# Designing a nanobody against elongation factor 1-beta

A phenylalanine on a loop is the most distinctive residue of this site on elongation factor 1-beta, a protein involved in translation. Beside it, strands present hydrophobic side chains among charged ones. Every structure and every effect on binding described here comes from computation, not experiment.

Target sequence: MRFYWAIKLLEGMSMGKHFVLAITDVMPEGVLSDDEMEELKAKLEEALKPLDTVIEVCKFEPVAFGLKKFKMRLKIPEELEGGTQPVEDALEAVDGIQRAEIGMVSRI

Starting nanobody: QVQLVETGGGSVQAGDSLTLSCAASERLGIFAAIGWYRQVPGKEREPVAALIKGETKPNYADSVEGRFTISRDNAKNTMYLRMSSLKPEDTAVYYCAALDMYSLSNPPLYWGQGTQVTVSS

Predicted starting complex, target first:
Amino acid sequence: MRFYWAIKLLEGMSMGKHFVLAITDVMPEGVLSDDEMEELKAKLEEALKPLDTVIEVCKFEPVAFGLKKFKMRLKIPEELEGGTQPVEDALEAVDGIQRAEIGMVSRI
Amino acid sequence: QVQLVETGGGSVQAGDSLTLSCAASERLGIFAAIGWYRQVPGKEREPVAALIKGETKPNYADSVEGRFTISRDNAKNTMYLRMSSLKPEDTAVYYCAALDMYSLSNPPLYWGQGTQVTVSS
């Protein structure tokens, strides 16, 4: 084998975890102030820690009638057992969350 | 496609009451939120009253709380806005609206055509 394969092999051999980025929408229950949204975001972060999943970006997006949702970019371990479903389940299990939906997923 | 039709608008005197109706082409229970906006010419639409799925109390704008009551009749697919103690400042086009959150990424907000409410001094 080969050529420059030793250099390419070392570059291809990740000595750490591989991750995916997931654009995720999270709908809280009811109308929340920005302070209440920040408190709920902290609970979402805690719920994701056992899954080694990080909220890299989080925006509060207006929807209607004073309702807001979280628009998040999650960094999820690629080899997480069960794929992205455990992440959705963990988000939805937080008190005050109505629904979570992982959409666009891309590898890094 | 969801259709919403407002009725019950009209001209009244300050202090009068008026009830608006909004008939929907779908069951009200499918929506994440239903309610009313209003618009004064030259201003943006503003929320007035809403029934939000999962909340036990309706939400009201501060300017109408205590005077307006939102309700619904699920059998008729109709929501209502009972407006009492009307003021000239309540003069606007009133729109019913329904939020569908089947998909969270780009949830549609459906609108009625609007009904005029005019309150004279």

Residues are numbered sequentially along each chain, not by an antibody scheme. Mutations are always in the binder.

At the start, the binder's Ala33, Tyr37 and Ala50 surround that phenylalanine, target Phe65, and Tyr37 also hydrogen-bonds to its backbone. In the binder's CDR3, Leu99 lies against target Val63 and Ala64, Leu109 against Ala64, and Met101 against Met27. Binder Leu104 rests among target Asp25, Met27, Arg99, Ala100 and Glu101. The starting design is the first running best.

## 1. I52L/E55K

Between the running best and the I52L/E55K variant, the variant is the better predicted binder. Both mutations are in CDR2. Leu52 keeps the contact that isoleucine makes with target Leu67. Lys55 gives up the glutamate's contact with target Gly30 and its hydrogen bond to the backbone of Val31, and finds no steady partner. Elsewhere, binder Ser103 gains a hydrogen bond to target Glu101, while Leu104 leaves target Ala100.

Removing a negative charge near target Glu29 may help, but neither mutation is tested alone. Both are carried forward in the new running best.

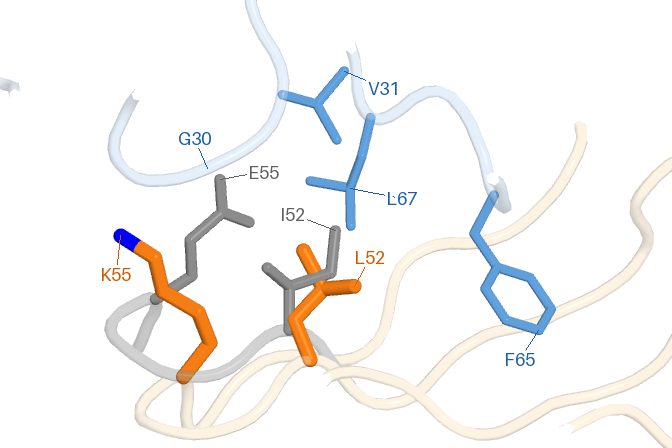
I52L/E55K near target Gly30, Val31, Phe65 and Leu67, with old side chains in gray, new ones in orange and target residues in blue. Throughout, dashed lines are the polar contacts of just the one model drawn; the text counts only contacts that most of the models share.

## 2. L99F/S105R

L99F/S105R hurts predicted binding badly. In CDR3, Phe99 keeps the leucine's contacts with target Val63 and Ala64 and reaches Phe65 and Leu67 as well. Ser105 only grazes target Asp25, Lys69, Lys71 and Glu101, whereas Arg105 makes a backbone hydrogen bond to Lys69. The bond from binder Ser103 to target Glu101 disappears.

The added contacts do not explain the loss. The ring may crowd the Phe65 loop, or the arginine may sit poorly near the target's lysines. Neither is kept.

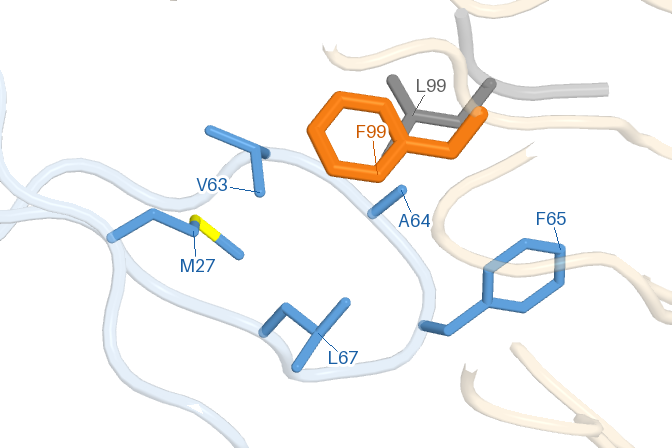
L99F with target Met27, Val63, Ala64, Phe65 and Leu67.

## 3. L99F/L104D

For L99F/L104D, we expect much weaker binding than the running best's. The complex cannot be modelled reliably, so there are no new contacts to read. Aspartate replaces a leucine that covers target Met27 and lies between the acidic Asp25 and Glu101, where a negative charge is plausibly repelled. L99F also appears in the poorly faring candidate 2, so it may share the blame. The pair is dropped.

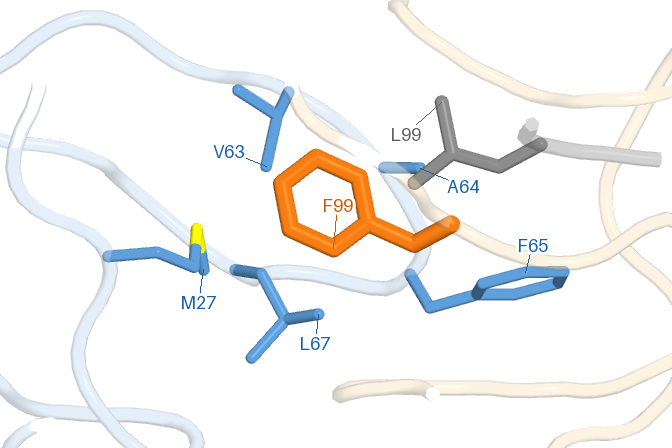
L99F beside target Val63, Ala64, Phe65 and Leu67.

## 4. L104Y/L109V

The computed effect of L104Y/L109V on binding is strongly unfavorable, and no dependable binding geometry emerges. Tyrosine may be too large for the space that binder Leu104 fills beside target Met27 and Arg99. Valine, shorter than Leu109, may fall short of target Ala64. Either could matter, and both leucines stay.

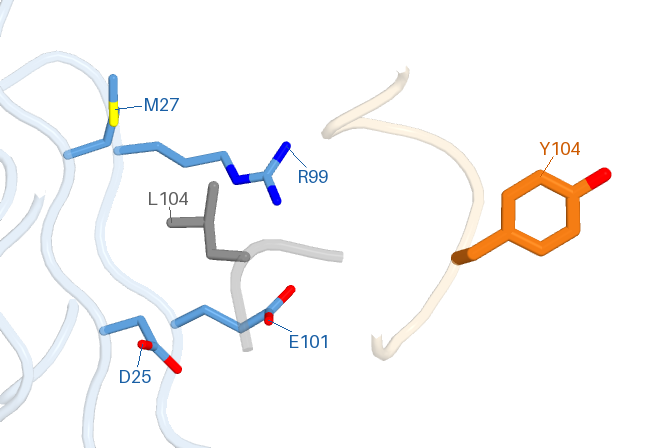
L104Y laid onto the earlier design's pose, with target Asp25, Met27, Arg99 and Glu101.

## 5. P107L/L109F

Carrying P107L/L109F, the modelled complex appears far less stable than the running best. Binder Pro107 only brushes target Val63 and Lys69, while Leu107 lies against both and against Met27. Phe109 adds target Phe65 to the leucine's contact with Ala64. However, binder Met101 loses target Met27, Ala97 loses Phe65, and Ser103 loses its bond to Glu101.

The larger side chains seem to displace existing contacts, and removing proline may loosen CDR3. The running best is unchanged.

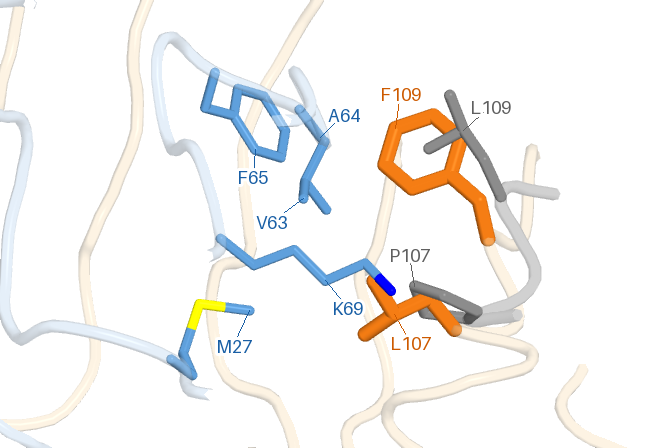
P107L/L109F with target Met27, Val63, Ala64, Phe65 and Lys69.

## 6. Y102I/S105D

Of the running best and the Y102I/S105D variant, neither is predicted to be the better binder. Tyr102 has only marginal contact with target Arg99 and Glu101. Ile102 hydrogen-bonds to Arg99 through its backbone, which needs no particular side chain. Asp105, replacing a loosely engaged serine, forms a salt bridge with target Lys71 but also comes close to the like charge of Asp25.

Attraction and repulsion may cancel on this mixed surface. The mutations are not carried forward.

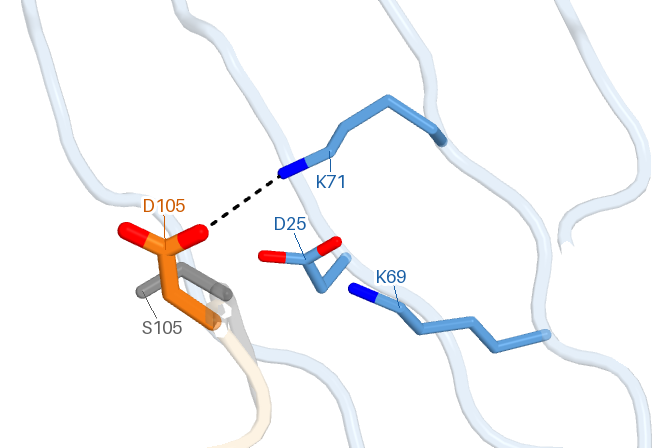
S105D with target Asp25, Lys69 and Lys71.

## 7. G29D/L104I

G29D/L104I neither helps nor hurts predicted binding appreciably. Binder position 29, in CDR1, has no steady contact as glycine or aspartate. Ile104 preserves the leucine's contacts, including backbone hydrogen bonds to target Lys69 and Glu101, and adds Val26 and Ala100. An aliphatic side chain of the same size thus seems to suit this spot, though the running best stays as it is.

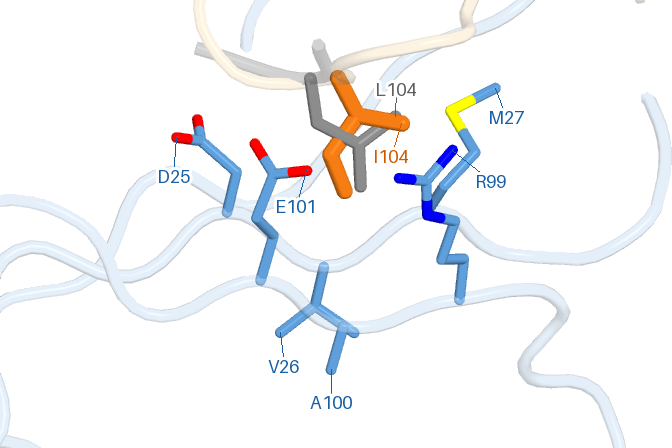
L104I among target Asp25, Val26, Met27, Arg99, Ala100 and Glu101.

## 8. L52Q/L99R

We expect L52Q/L99R to bind far more weakly than the running best, and the variant cannot be placed on the target with confidence. Binder Leu52 covers target Leu67, and Leu99 covers Val63 and Ala64. Glutamine and arginine would bring polar groups to this hydrophobic patch, where burying them is likely to be costly. Their shares cannot be separated, and neither is kept.

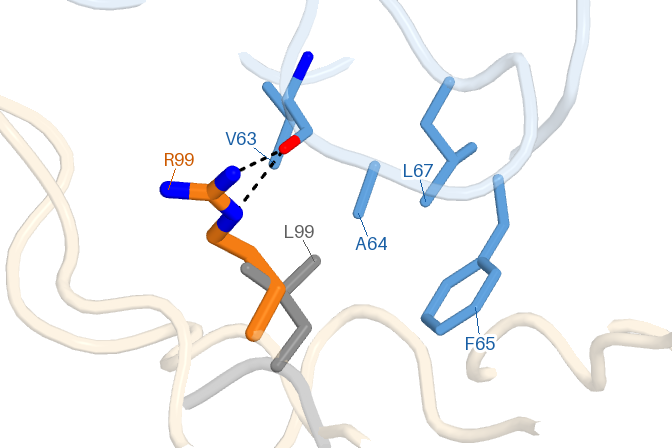
L99R with target Val63, Ala64, Phe65 and Leu67.

## 9. Y102R/S105P

Y102R/S105P has a heavily unfavorable effect on predicted binding and yields no trustworthy model of the complex. Both original side chains touch the target lightly, so lost packing is an unlikely cause. Arg102 would bring positive charge near target Arg99. Pro105 removes a backbone NH and restricts the chain right beside binder Leu104, which could distort CDR3. The pair is set aside.

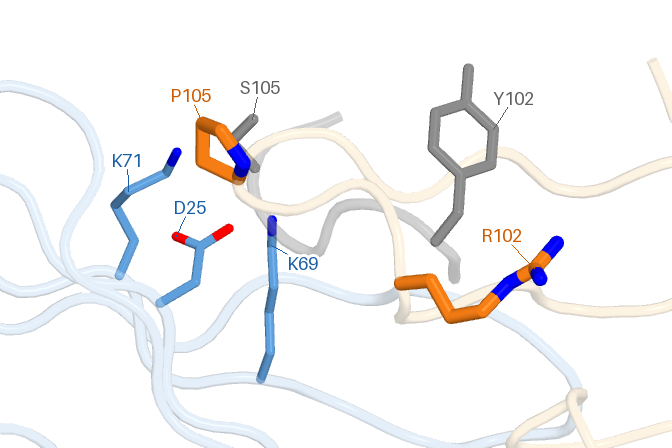
Y102R/S105P with target Asp25, Lys69 and Lys71.

## 10. L104Y/S105H

With L104Y/S105H, the complex is predicted to be much less stable than the running best, and its arrangement is uncertain. Histidine puts a ring in place of the small serine near target Lys69 and Lys71. Tyr104 has now fared badly with different partners, here and in candidate 4. That suggests, without isolating it, that an aromatic ring fits poorly over target Met27. Neither mutation is kept.

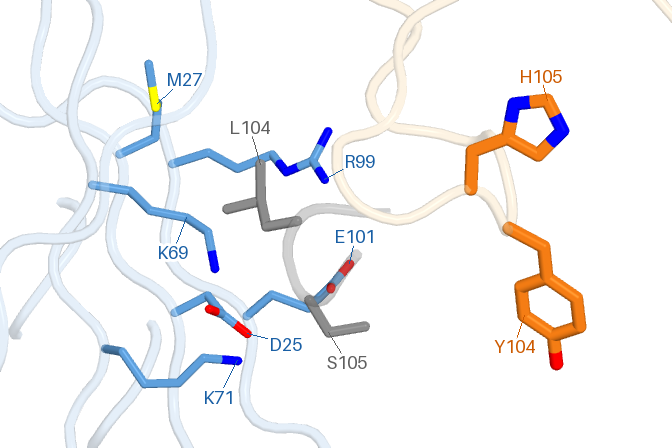
L104Y/S105H laid onto the earlier design's pose, with target Asp25, Met27, Lys69, Lys71, Arg99 and Glu101.

## 11. A33I/L104V

Between the running best and A33I/L104V, the running best is by far the better predicted binder. In CDR1, Ile33 retains the alanine's contact with target Phe65 and extends to Leu67. Binder Leu52 meanwhile shifts from Leu67 to target Gly30. Val104 touches the same residues as leucine and keeps its backbone bonds. Binder Ser103 loses its bond to target Glu101, and the backbone of Ser105 gains one.

Isoleucine may crowd Leu52 out, or valine may fill its space less well. Both are dropped.

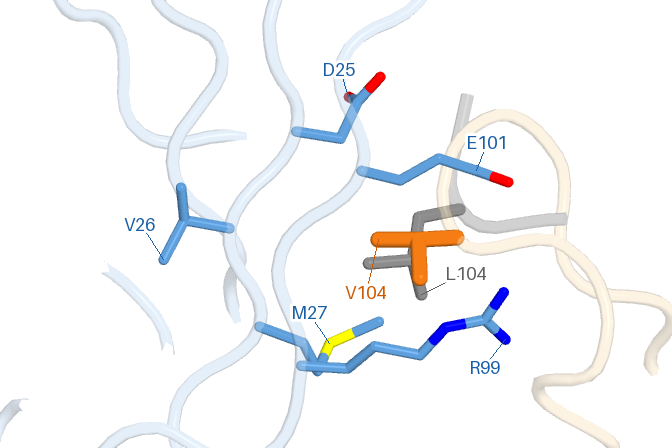
L104V with target Asp25, Val26, Met27, Arg99 and Glu101.

## 12. A33P/L104V

A33P/L104V sharply reduces predicted binding. Unlike candidate 11, which also has Val104, it gives no credible bound structure. That difference points to Pro33, which may disturb the backbone where alanine meets target Phe65. Valine could still contribute to both losses, and the running best stands.

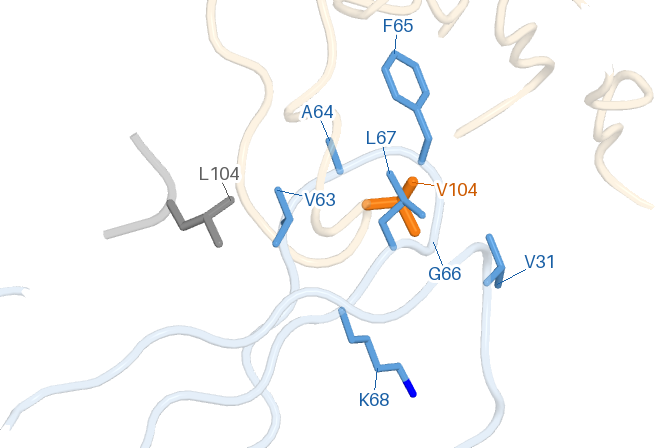
L104V in the variant laid onto the earlier design's pose, with target Val31 and the stretch from Val63 to Lys68.

## 13. S103G/L104N

For S103G/L104N, binding is expected to be far weaker than the running best's, with no reliable geometry to inspect. Glycine removes the Ser103 side chain, from a residue that hydrogen-bonds to target Glu101, and makes CDR3 more flexible. Asparagine is close to leucine in size but polar, probably a poor cover for target Met27. The pair is not kept.

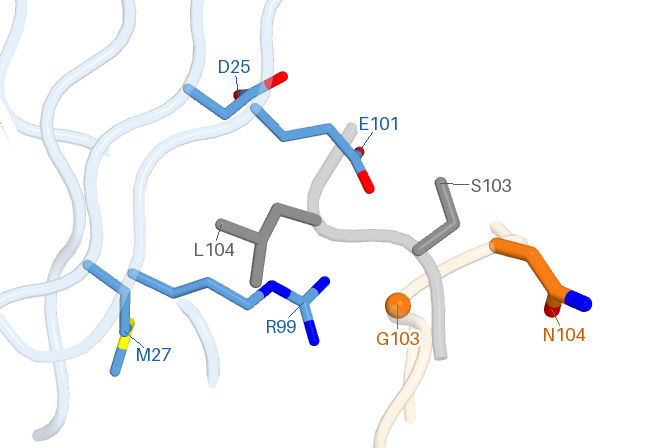
S103G/L104N laid onto the earlier design's pose, with target Asp25, Met27, Arg99 and Glu101.

## 14. G35L/L99E

The predicted effect of G35L/L99E is very unfavorable for binding, and the model leaves the binder's placement unresolved. Binder Gly35, in CDR1, lies at the edge of contact with target Phe65, so leucine may take space that the ring needs. Glu99 would set a charge against the nonpolar target Val63 and Ala64. Both mutations are discarded.

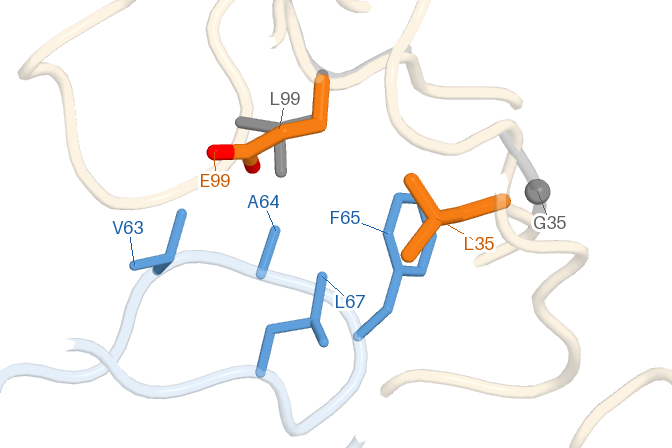
G35L/L99E laid onto the earlier design's pose, with target Val63, Ala64, Phe65 and Leu67.

## 15. G35V/S103Q

Carrying G35V/S103Q, the computed complex appears much less stable than the running best, and no convincing pose is found. Glutamine can form hydrogen bonds, but may be too long to reproduce the one from binder Ser103 to target Glu101. Valine, like leucine in candidate 14, adds bulk beside target Phe65. Together these candidates suggest that position 35 has little room, though it is never changed alone. The running best is retained.

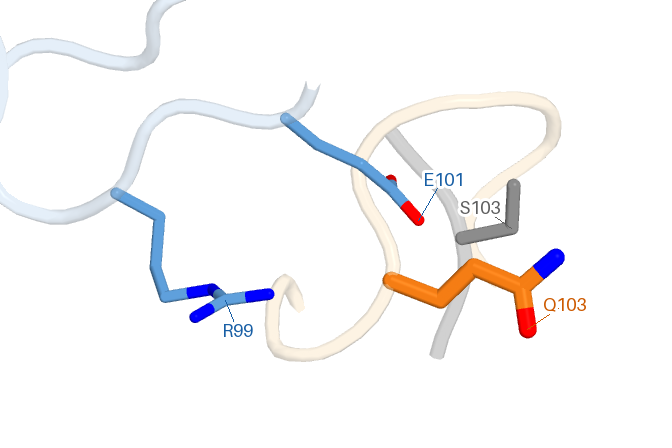
S103Q with target Arg99 and Glu101.

## 16. A32S/P108I

Of the running best and A32S/P108I, the variant is predicted to bind better. Neither position 32 in CDR1 nor position 108 in CDR3 has a steady target contact, before or after. The changes appear nearby: binder Met101 and Pro107 settle against target Val63, and Leu104 regains Ala100. The Ser103 bond to target Glu101 and the Leu104 backbone bond to target Lys69 are lost.

The gain is probably indirect, perhaps a shift in loop shape that improves hydrophobic packing, and cannot be assigned to either mutation. Both are carried forward in the new running best.

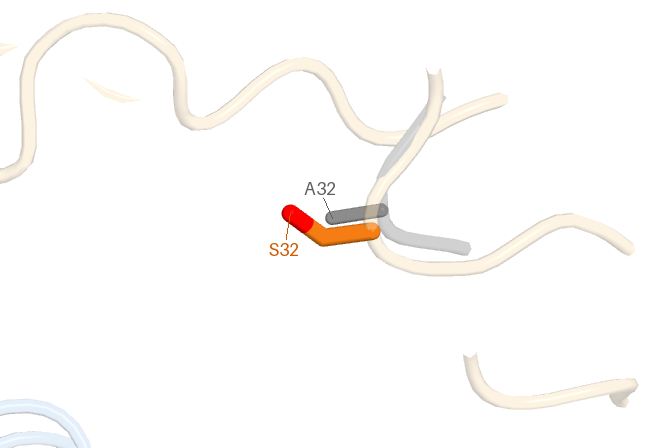
A32S, with no target residue close enough to be drawn.

## 17. L52R/P107Y

L52R/P107Y leaves predicted binding about level with the running best. Arg52 keeps the leucine's contact with target Leu67 and adds hydrogen bonds to Gln98 and the backbone of Glu29, while binder Lys55 forms a salt bridge with Glu29. Tyr107 keeps the proline's contact with target Val63 but not Lys69. Binder Leu104 recovers its backbone bond to Lys69, but Met101 loses target Met27, Val63 and its backbone bond to Arg99.

Gains in CDR2 may offset losses in CDR3. Neither mutation is carried forward.

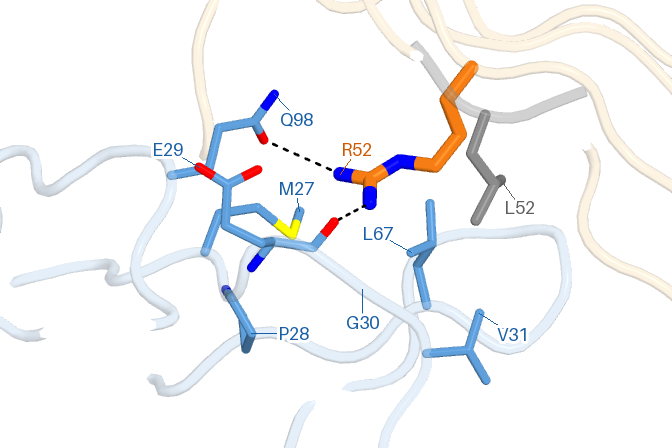
L52R with target Met27, Pro28, Glu29, Gly30, Val31, Leu67 and Gln98.

## The best design and what the target wants

The best design is candidate 16, which carries A32S/I52L/E55K/P108I. It is predicted to bind far better than the starting nanobody, and its interface is modelled with confidence.

Final sequence: QVQLVETGGGSVQAGDSLTLSCAASERLGIFSAIGWYRQVPGKEREPVAALLKGKTKPNYADSVEGRFTISRDNAKNTMYLRMSSLKPEDTAVYYCAALDMYSLSNPILYWGQGTQVTVSS

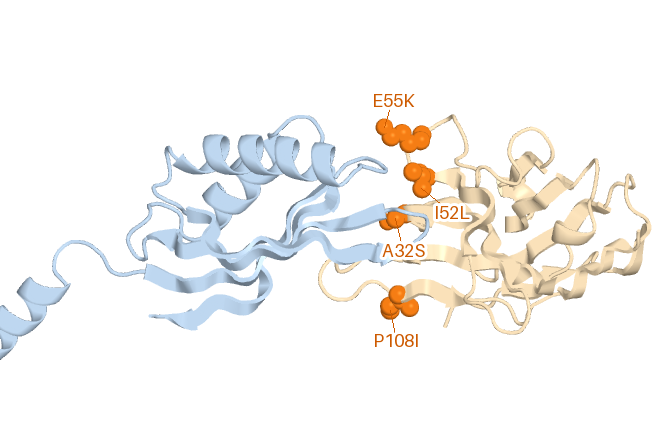
The final complex, with the target in pale blue, the binder in pale orange and side chains that differ from the start as orange spheres.

The predictions favor leaving room for target Phe65, with small binder residues at Ala33, Gly35 and Ala50, and Tyr37 hydrogen-bonding to its backbone. They favor medium-sized aliphatic side chains on the adjoining hydrophobic surface: binder Leu99 and Leu109 at target Val63 and Ala64, and Leu52 at target Leu67, where arginine also appears tolerable.

Across target Met27 and Val63, the favored CDR3 has Met101, Pro107 and leucine or isoleucine at 104. Its backbone hydrogen-bonds to target Arg99 and Glu101.

The predictions argue against bulk at binder positions 33 and 35, proline at 33 or 105, aromatic or charged residues at 99, and aromatic, polar or smaller residues at 104, though all these lessons come from paired mutations. Extra contacts and salt bridges do not reliably improve predicted binding. The gains come with the core left intact and changes made at its margins.